# Fitting a nanobody to a charged helix on a NIL domain

This site mixes chemistries within a small area: a helix carrying glutamates, an arginine and patches of aliphatic surface, bordered by strands. A binder has to cover the nonpolar parts without stranding charges away from water. The target is a NIL domain-containing protein from Cyanophyceae, and the binder is a 116-residue nanobody. Every structure and binding effect here is a computational prediction, not a measurement.

Target sequence: MSSDTATTELRIRLCIPEPRRNEPIIYTLITEYQLQVNIAAATMGANGIGEGWFDLSLAGPSERIEEAIAYLRTNGLEVWTESEPTDW

Starting nanobody: QVQLVESGGGLVQPGGRLRLSCAASGFTSSPYLMQWYRQSPGTERELVAAIIIGNGKTDYGDSVKGRFTISRDNAKTTVYLEMNSLKPEDTATYYCSALHNLRFYWGRGTQVTVSS

Backbone model:
Amino acid sequence: MSSDTATTELRIRLCIPEPRRNEPIIYTLITEYQLQVNIAAATMGANGIGEGWFDLSLAGPSERIEEAIAYLRTNGLEVWTESEPTDW
Amino acid sequence: QVQLVESGGGLVQPGGRLRLSCAASGFTSSPYLMQWYRQSPGTERELVAAIIIGNGKTDYGDSVKGRFTISRDNAKTTVYLEMNSLKPEDTATYYCSALHNLRFYWGRGTQVTVSS
């Protein structure tokens, strides 16, 4: 309870492979992780062939955002923040 | 300064075993999530394994499930990748990654080559 009072926003890019497109992934981010999710952009292949790329804005407590990212990564989904991490 | 350092790569025969290590240093607190990725020439990076540092929950890429195990040491932010039943298709540069304060950090990679 004590660690989720601060609210922040993080932009991510999420790849949903063709076999997984019927899974309620964005719904899970909203309902299980209690995040506000905005879809800023989406790119899908013609007739739904191939992977879909989604630019999402996640808003909520930082701990919830990290939990959501871990959910995506531990469920085999490709997640990227703004750019490749070249800032180390 | 933040650093992720991989070690333990090398040349091994098919069916062999290797253990990779990733030492994290310079973080103000433990990273939330640590991962192993791999990349072969001409391909995109592929998720191999992930672990949530706080609770030890893990996940694996489909191609390595049942053969590879990710774990962490109890004291610090070191993660391991135990690789068993290695195949030529596991040949790749293996990279460690960490999520900390909403940022992803990457190591320089360690080479694993599976060949007779």

Numbering is sequential along each chain, not by an antibody scheme. Mutations are always in the binder, and each variant is built on and compared with the incumbent, the best design so far.

## 1. p.Leu33Glu/p.Phe104Tyr

Leu33, in CDR1, rests on the target's Ala70 and Arg73, while Phe104, in CDR3, covers target Ile69, Arg73 and Thr81.

The complex with this variant is predicted to be less tight than the incumbent's. No reliable pose emerges. Burying a carboxylate beside Ala70 could be costly, though the added hydroxyl may also matter.

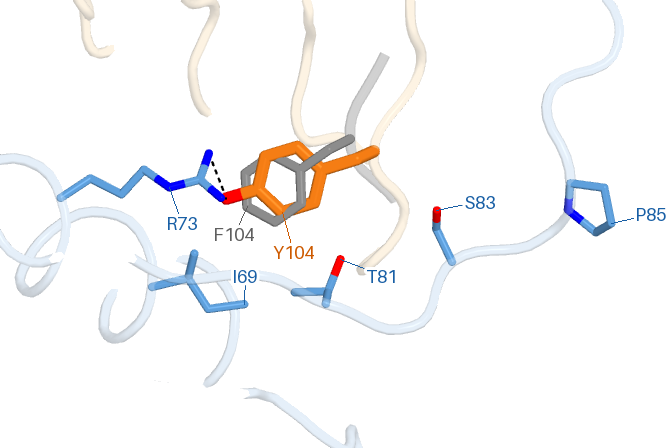
Close-up of p.Phe104Tyr with target Ile69, Arg73 and Thr81, showing the old side chain in gray, the new in orange and target residues in blue. Throughout, dashed lines are the polar contacts of just the one model drawn; some don't hold up in repeat predictions, and the text doesn't count them.

## 2. p.Gln35Arg/p.Phe104Leu

Gln35, in CDR1, lies against the target's Arg73 and hydrogen bonds to it. Phe104 touches the same arginine.

These mutations leave the nanobody a weaker predicted binder, with uncertain placement. Replacing a hydrogen bond partner of Arg73 with another cation plausibly causes repulsion.

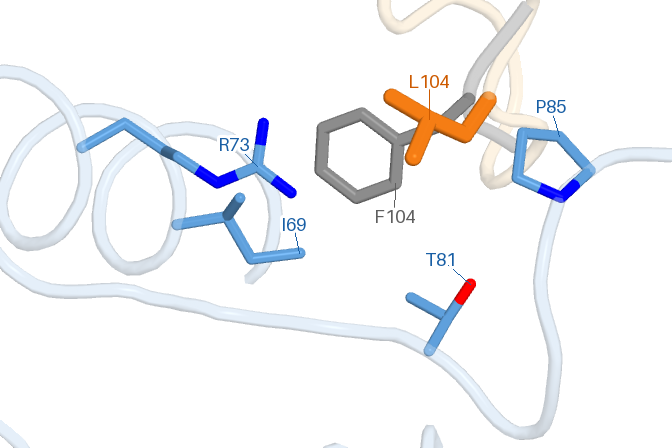
p.Phe104Leu near target Ile69, Arg73 and Thr81, superposed on the incumbent's pose.

## 3. p.Leu102Lys/p.Arg103Tyr

In CDR3, Leu102 nestles against target Leu10, Ile65 and Glu66, and its backbone hydrogen bonds to Glu66. Arg103 has no lasting contact.

According to the structural model, the pair decreases binding. The variant does not dock convincingly. Despite the nearby glutamate, Leu10 and Ile65 probably make a poor home for lysine's charge.

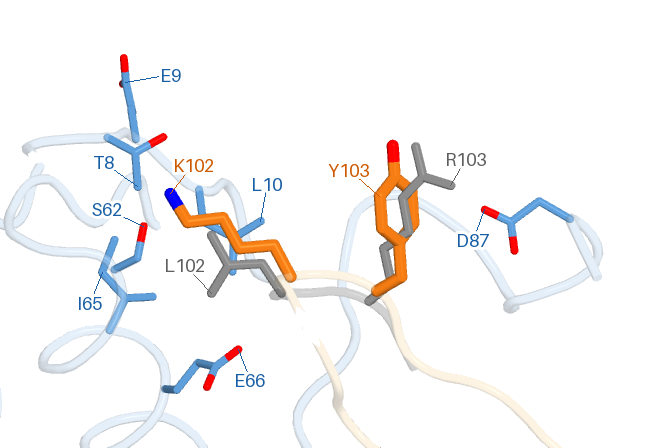
p.Leu102Lys/p.Arg103Tyr with target Leu10, Ile65 and Glu66, overlaid on the incumbent's pose.

## 4. p.Leu102Met/p.Phe104Leu

Both CDR3 positions stay hydrophobic here. Leu102 faces the target's Leu10 and Ile65, and Phe104 its Ile69 and Arg73.

The variant is expected to bind less tightly than the incumbent. With no trustworthy pose, the cause is unclear, but keeping both side chains nonpolar seems insufficient.

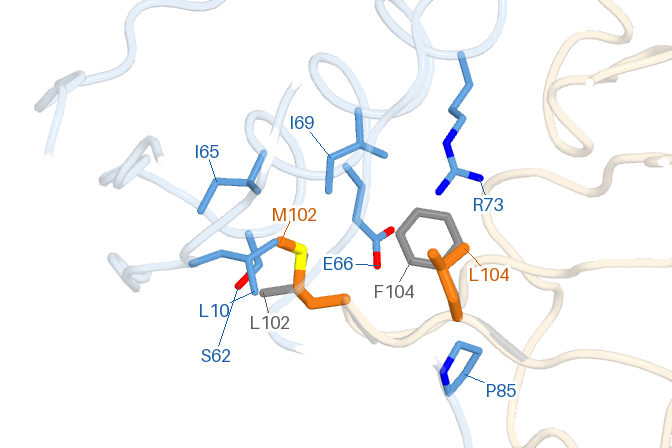
p.Leu102Met/p.Phe104Leu near target Leu10, Ile65, Ile69 and Arg73, placed on the incumbent's pose.

## 5. p.Ile52Val/p.Leu102Pro

Ile52, in CDR2, touches the target's Ala70. Leu102 engages target Glu66 through both packing and a backbone hydrogen bond.

The mutations make for a weaker binder in the prediction, and its orientation is unresolved. Proline lacks an amide hydrogen and restricts the loop, so it may disrupt that bond, while valine shortens the reach toward Ala70.

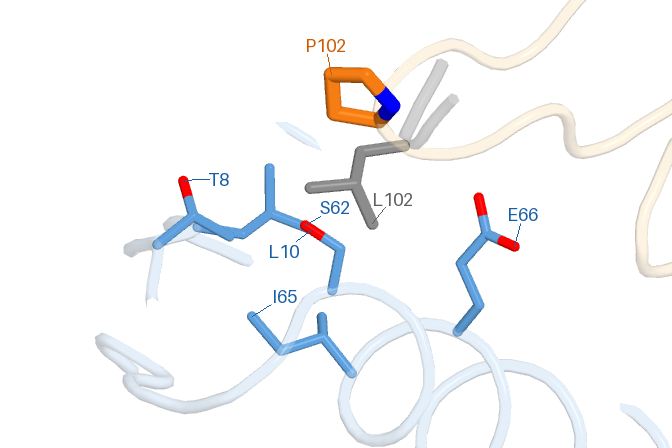
p.Leu102Pro beside target Leu10, Ile65 and Glu66, superposed on the incumbent's pose.

## 6. p.Tyr32Ala/p.Phe104Leu/p.Tyr105Trp

Tyr32, in CDR1, lies across target Glu66, Glu67 and Ala70. Phe104 sits on Ile69, Arg73 and Thr81, and its CDR3 neighbor Tyr105 makes no consistent contact.

The model has this combination reducing binding and offers no dependable complex. Two contacting rings are removed, likely without any compensating interaction.

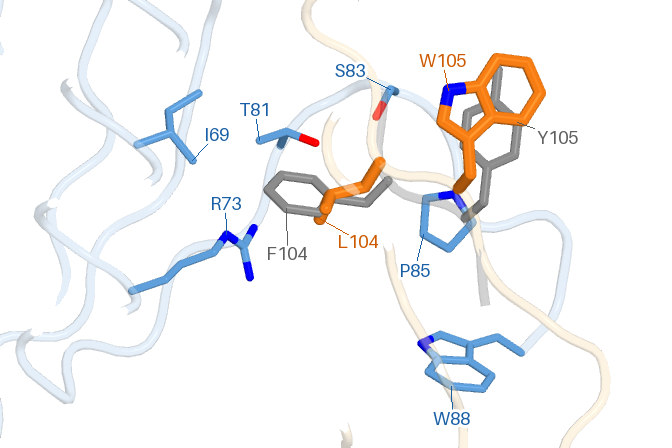
p.Phe104Leu/p.Tyr105Trp with target Ile69, Arg73, Thr81 and Trp88.

## 7. p.Leu33Phe/p.Ile52Met/p.Leu102Ile

Leu33 and Ile52 share the target's Ala70, with Leu33 also reaching Arg73. Leu102 occupies the patch at target Leu10 and Ile65.

The computed complex is looser than the incumbent's, and its geometry is uncertain. Phenylalanine may crowd the helix, or isoleucine's branching may fit the patch poorly; the effects cannot be separated.

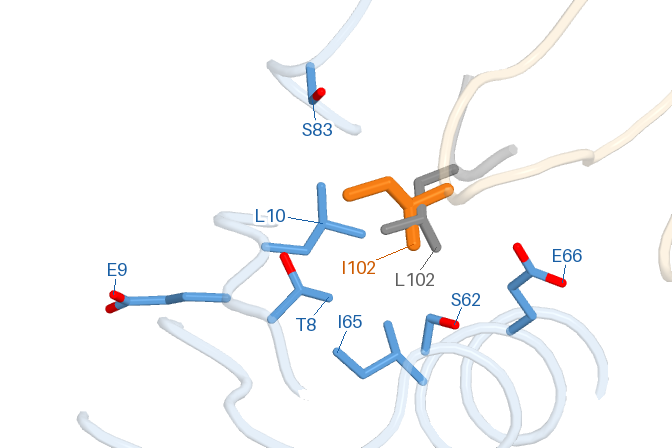
p.Leu102Ile against target Leu10, Ile65 and Glu66.

## 8. p.Asp59Glu/p.Leu102Phe

Asp59, in CDR2, touches target Thr74 and hydrogen bonds to the backbone of Asn75. Leu102 meets the other end of the helix, at Ile65 and Glu66.

This pair leaves the binder weaker by prediction, without a settled pose. An extra methylene could misplace the carboxylate, and a ring could overfill the leucine's site.

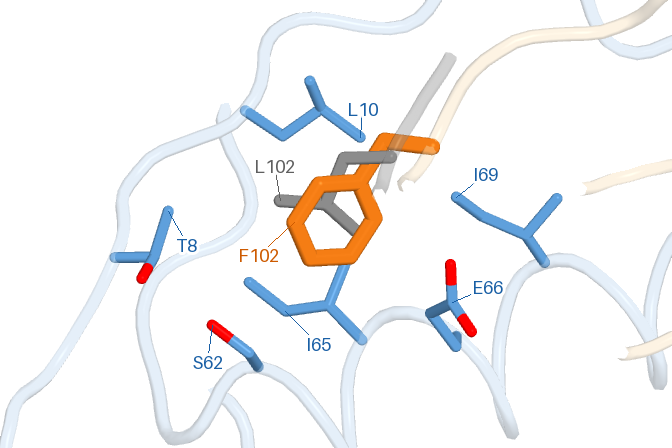
p.Leu102Phe among target Leu10, Ile65, Glu66 and Ile69.

## 9. p.Leu33Lys/p.Phe104Leu

Leu33 and Phe104 both lean on the target's Arg73, and on Ala70 and Ile69 respectively.

In the structural model, binding drops and no clear arrangement appears. Lysine beside Arg73 suggests charge repulsion. However, p.Phe104Leu has accompanied several losses and may contribute too.

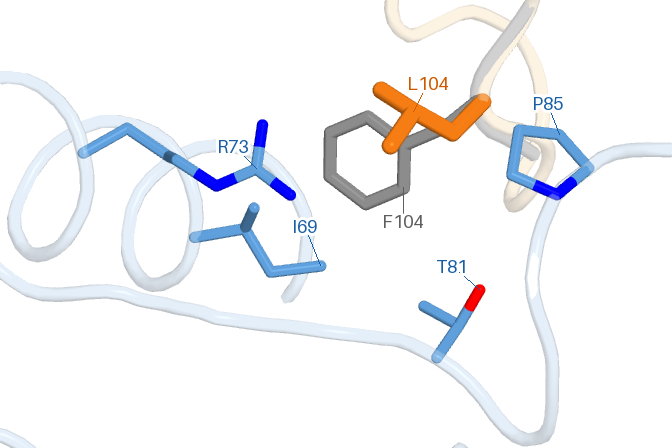
p.Phe104Leu with target Ile69, Arg73 and Thr81, overlaid on the incumbent's pose.

## 10. p.Tyr32Lys/p.Arg103Lys/p.Phe104Glu

Tyr32 covers the target's Glu66, Glu67 and Ala70, and Phe104 its Ile69, Arg73 and Thr81. Arg103 makes no steady contact.

This variant is predicted to bind more tightly and becomes the incumbent, carrying all three mutations forward. Lys32 forms a salt bridge with target Glu63 and lies against Glu66. Glu104 pairs with Arg73 and hydrogen bonds to Thr81, while Lys103 still has no steady partner. The likely explanation is that two rings give way to charges complementing their surroundings, although neither change is tested alone.

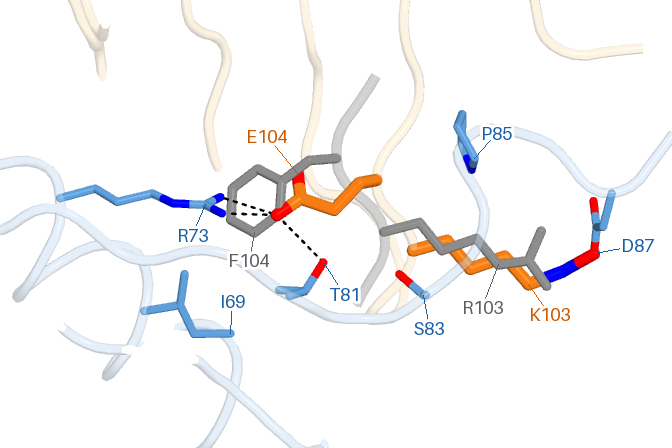
p.Phe104Glu and p.Arg103Lys with target Ile69, Arg73 and Thr81.

## 11. p.Ala50Tyr/p.Ile52Leu/p.Leu99His

In CDR2, Ala50 only grazes target Arg73 and Thr74, and Ile52 now touches Ala70 and Thr74. Leu99, in CDR3, rests on target Glu66 and Ile69.

These mutations leave a much weaker predicted binder that cannot be placed reliably. Tyrosine may not fit in the alanine's space, and histidine probably suits Ile69 less well than leucine does.

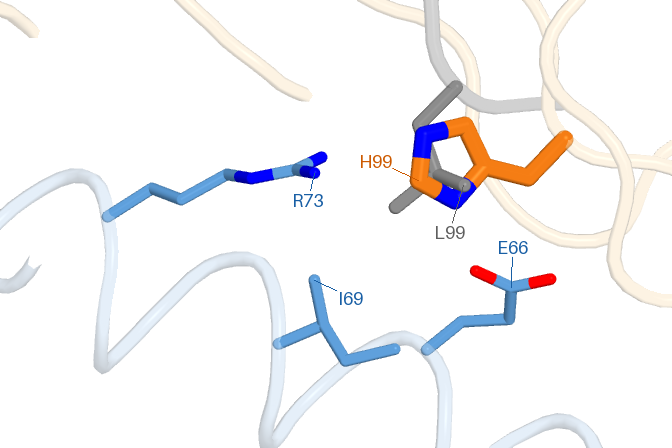
p.Leu99His near target Glu66, Ile69 and Arg73.

## 12. p.Leu99Val/p.Lys103Val

Leu99 spans the target's Glu66 and Ile69, whereas Lys103 has no regular partner.

According to the model, binding falls sharply, and no credible pose remains. The shorter valine at 99 may fail to reach the helix, though valine at 103 could also alter the loop's shape.

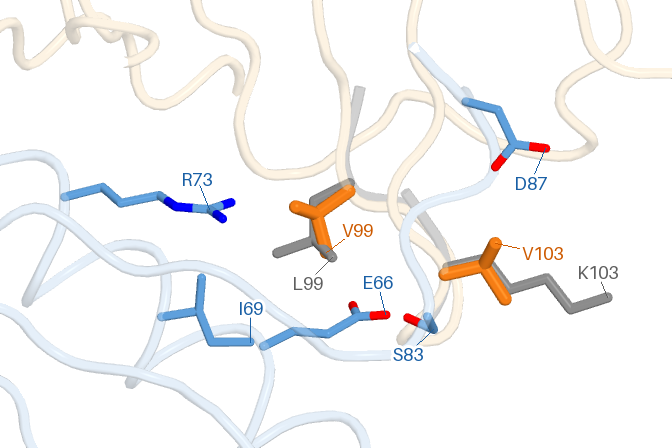
p.Leu99Val/p.Lys103Val with target Glu66, Ile69 and Arg73.

## 13. p.Lys57Met/p.Glu104Ile

Lys57, in CDR2, lies on the target's Thr74. Glu104 holds the salt bridge to Arg73 and the hydrogen bond to Thr81.

The complex is predicted to be far less tight than the incumbent's, with no well-defined orientation. Isoleucine can make neither of the glutamate's polar interactions, which is the likeliest cause, but losing Lys57 may add to it.

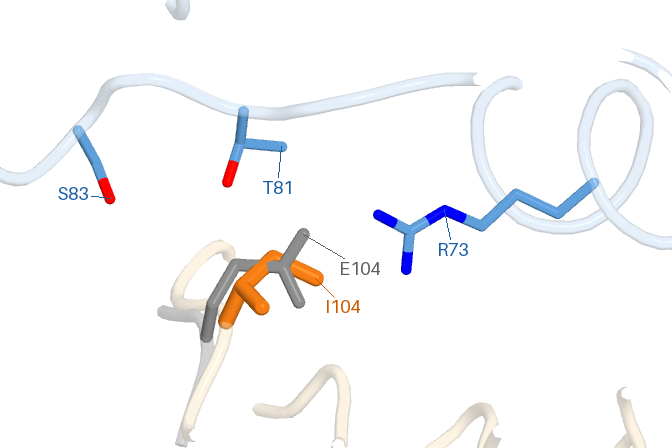
p.Glu104Ile facing target Arg73 and Thr81.

## 14. p.His100Phe/p.Glu104Asp

His100, in CDR3, just brushes the target's Glu66. Glu104 bonds to target Arg73 and Thr81.

The pair makes the nanobody a stronger predicted binder, and both mutations pass into the new incumbent. Asp104 keeps both polar interactions, and Phe100 is as marginal a contact as the histidine was. Elsewhere, Leu102 regains contact with target Leu10. The loop may be seated better, but the contacts at the mutated positions do not explain the gain.

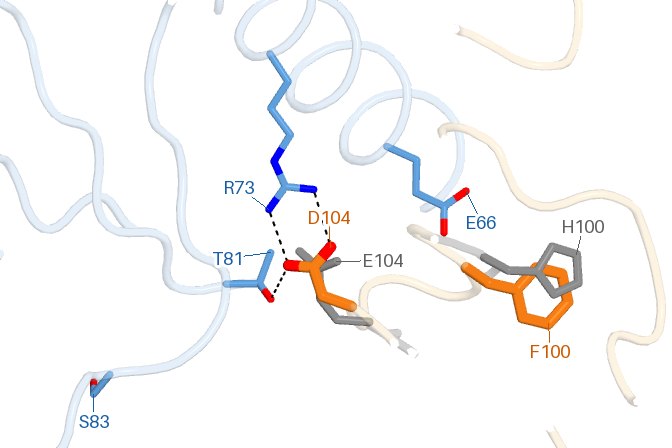
p.Glu104Asp and p.His100Phe with target Glu66, Arg73 and Thr81.

## 15. p.Leu99Tyr/p.Asn101Lys

Leu99 sits against target Glu66 and Ile69, and Asn101, also in CDR3, hydrogen bonds to Glu66 through its backbone.

The structural model shows a large decrease in binding and no convincing docking. Tyrosine may be too bulky at 99. Lysine might attract Glu66, but the existing bond depends on backbone geometry that replacing asparagine could disturb.

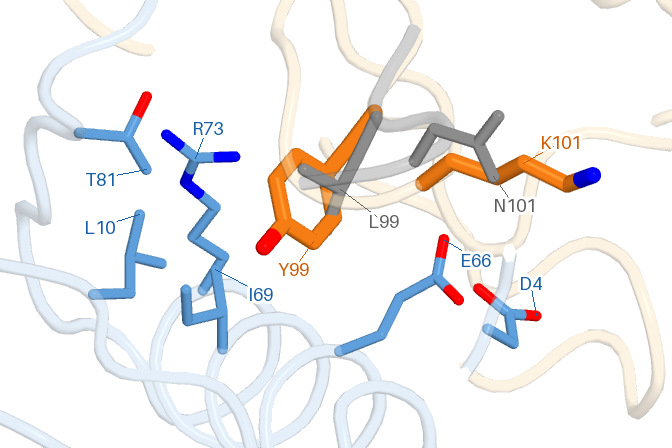
p.Leu99Tyr/p.Asn101Lys near target Leu10, Glu66, Ile69 and Arg73.

## 16. p.Leu99Pro/p.Leu102Met

Together these leucines cover much of the helix: Leu99 at target Glu66 and Ile69, and Leu102 at Ser62, Ile65 and Glu66, plus Leu10 on the strand.

The variant is expected to bind far less tightly, and its pose is undetermined. Proline could bend CDR3 out of register, and flexible methionine may fit less snugly than leucine.

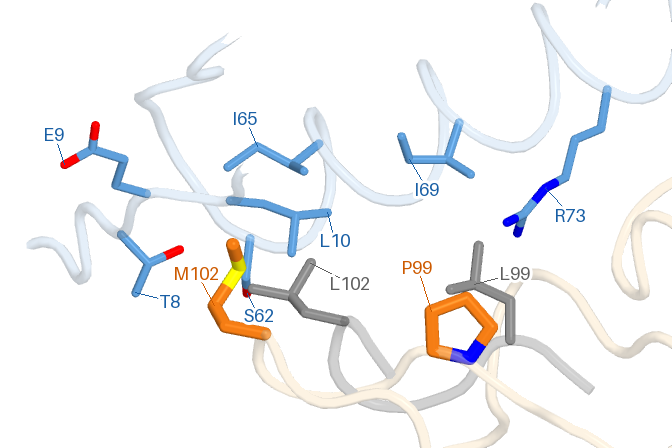
p.Leu102Met/p.Leu99Pro with target Leu10, Ser62, Ile65 and Ile69.

## 17. p.Leu33Gly/p.Asp104Glu

Leu33 presses on the target's Ala70 and Arg73, while Asp104 bonds to Arg73 and Thr81.

These mutations yield a stronger predicted binder, and both are kept. Gly33 hardly reaches Ala70, and Glu104 retains the salt bridge and hydrogen bond. The binder's Gln35 and Ala50 gain packing against Arg73, and Lys32 against Glu63, while Lys57 loses its packing on Thr74.

Removing the leucine may let the neighbors close in on the helix, which would fit the losses with glutamate, phenylalanine and lysine at 33. Still, position 104 changes too, so glycine cannot take sole credit.

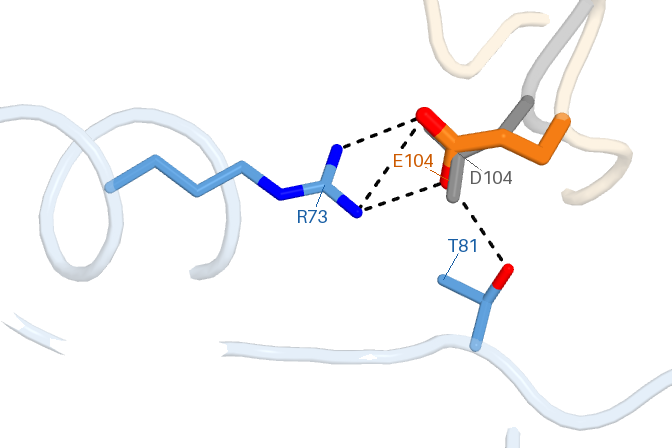
p.Asp104Glu with target Arg73 and Thr81.

## The final design and what the target wants

Variant 17 is the overall best. It is predicted to bind far better than the start, with a confidently modelled interface, and its net changes are p.Tyr32Lys/p.Leu33Gly/p.His100Phe/p.Arg103Lys/p.Phe104Glu.

Final nanobody: QVQLVESGGGLVQPGGRLRLSCAASGFTSSPKGMQWYRQSPGTERELVAAIIIGNGKTDYGDSVKGRFTISRDNAKTTVYLEMNSLKPEDTATYYCSALFNLKEYWGRGTQVTVSS

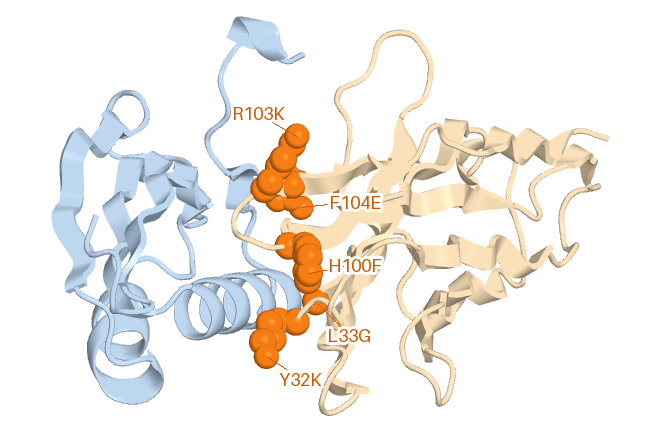
The whole final complex, with the target pale blue, the binder pale orange and side chains that differ from the start as orange spheres.

The predictions favor complementary charges at two places along the helix. Lysine at binder position 32 forms salt bridges with target Glu63 and Glu67. A carboxylate at 104, either glutamate or aspartate, joins Arg73 and Thr81.

They also favor keeping leucine at 99, over target Ile69, and at 102, against Thr8, Leu10 and Ile65. Every variant replacing either one loses ground, though always alongside other mutations. The backbones of Asn101 and Leu102 anchor this loop to target Glu66.

Around that core, the model favors glycine at 33, with Gln35 and Ala50 against target Arg73, and Ile52 on Ala70 and Thr74. The binder's Lys57 and Asp59 hydrogen bond to the target backbone at Thr74 and Gly76, and framework Tyr37 and Trp106 rest on target Trp80.

The things to avoid, judging by these predictions, are cations at 33 or 35 beside Arg73, bulky rings at 33 or 50, proline at the CDR3 leucines, and a nonpolar side chain in place of the acid at 104.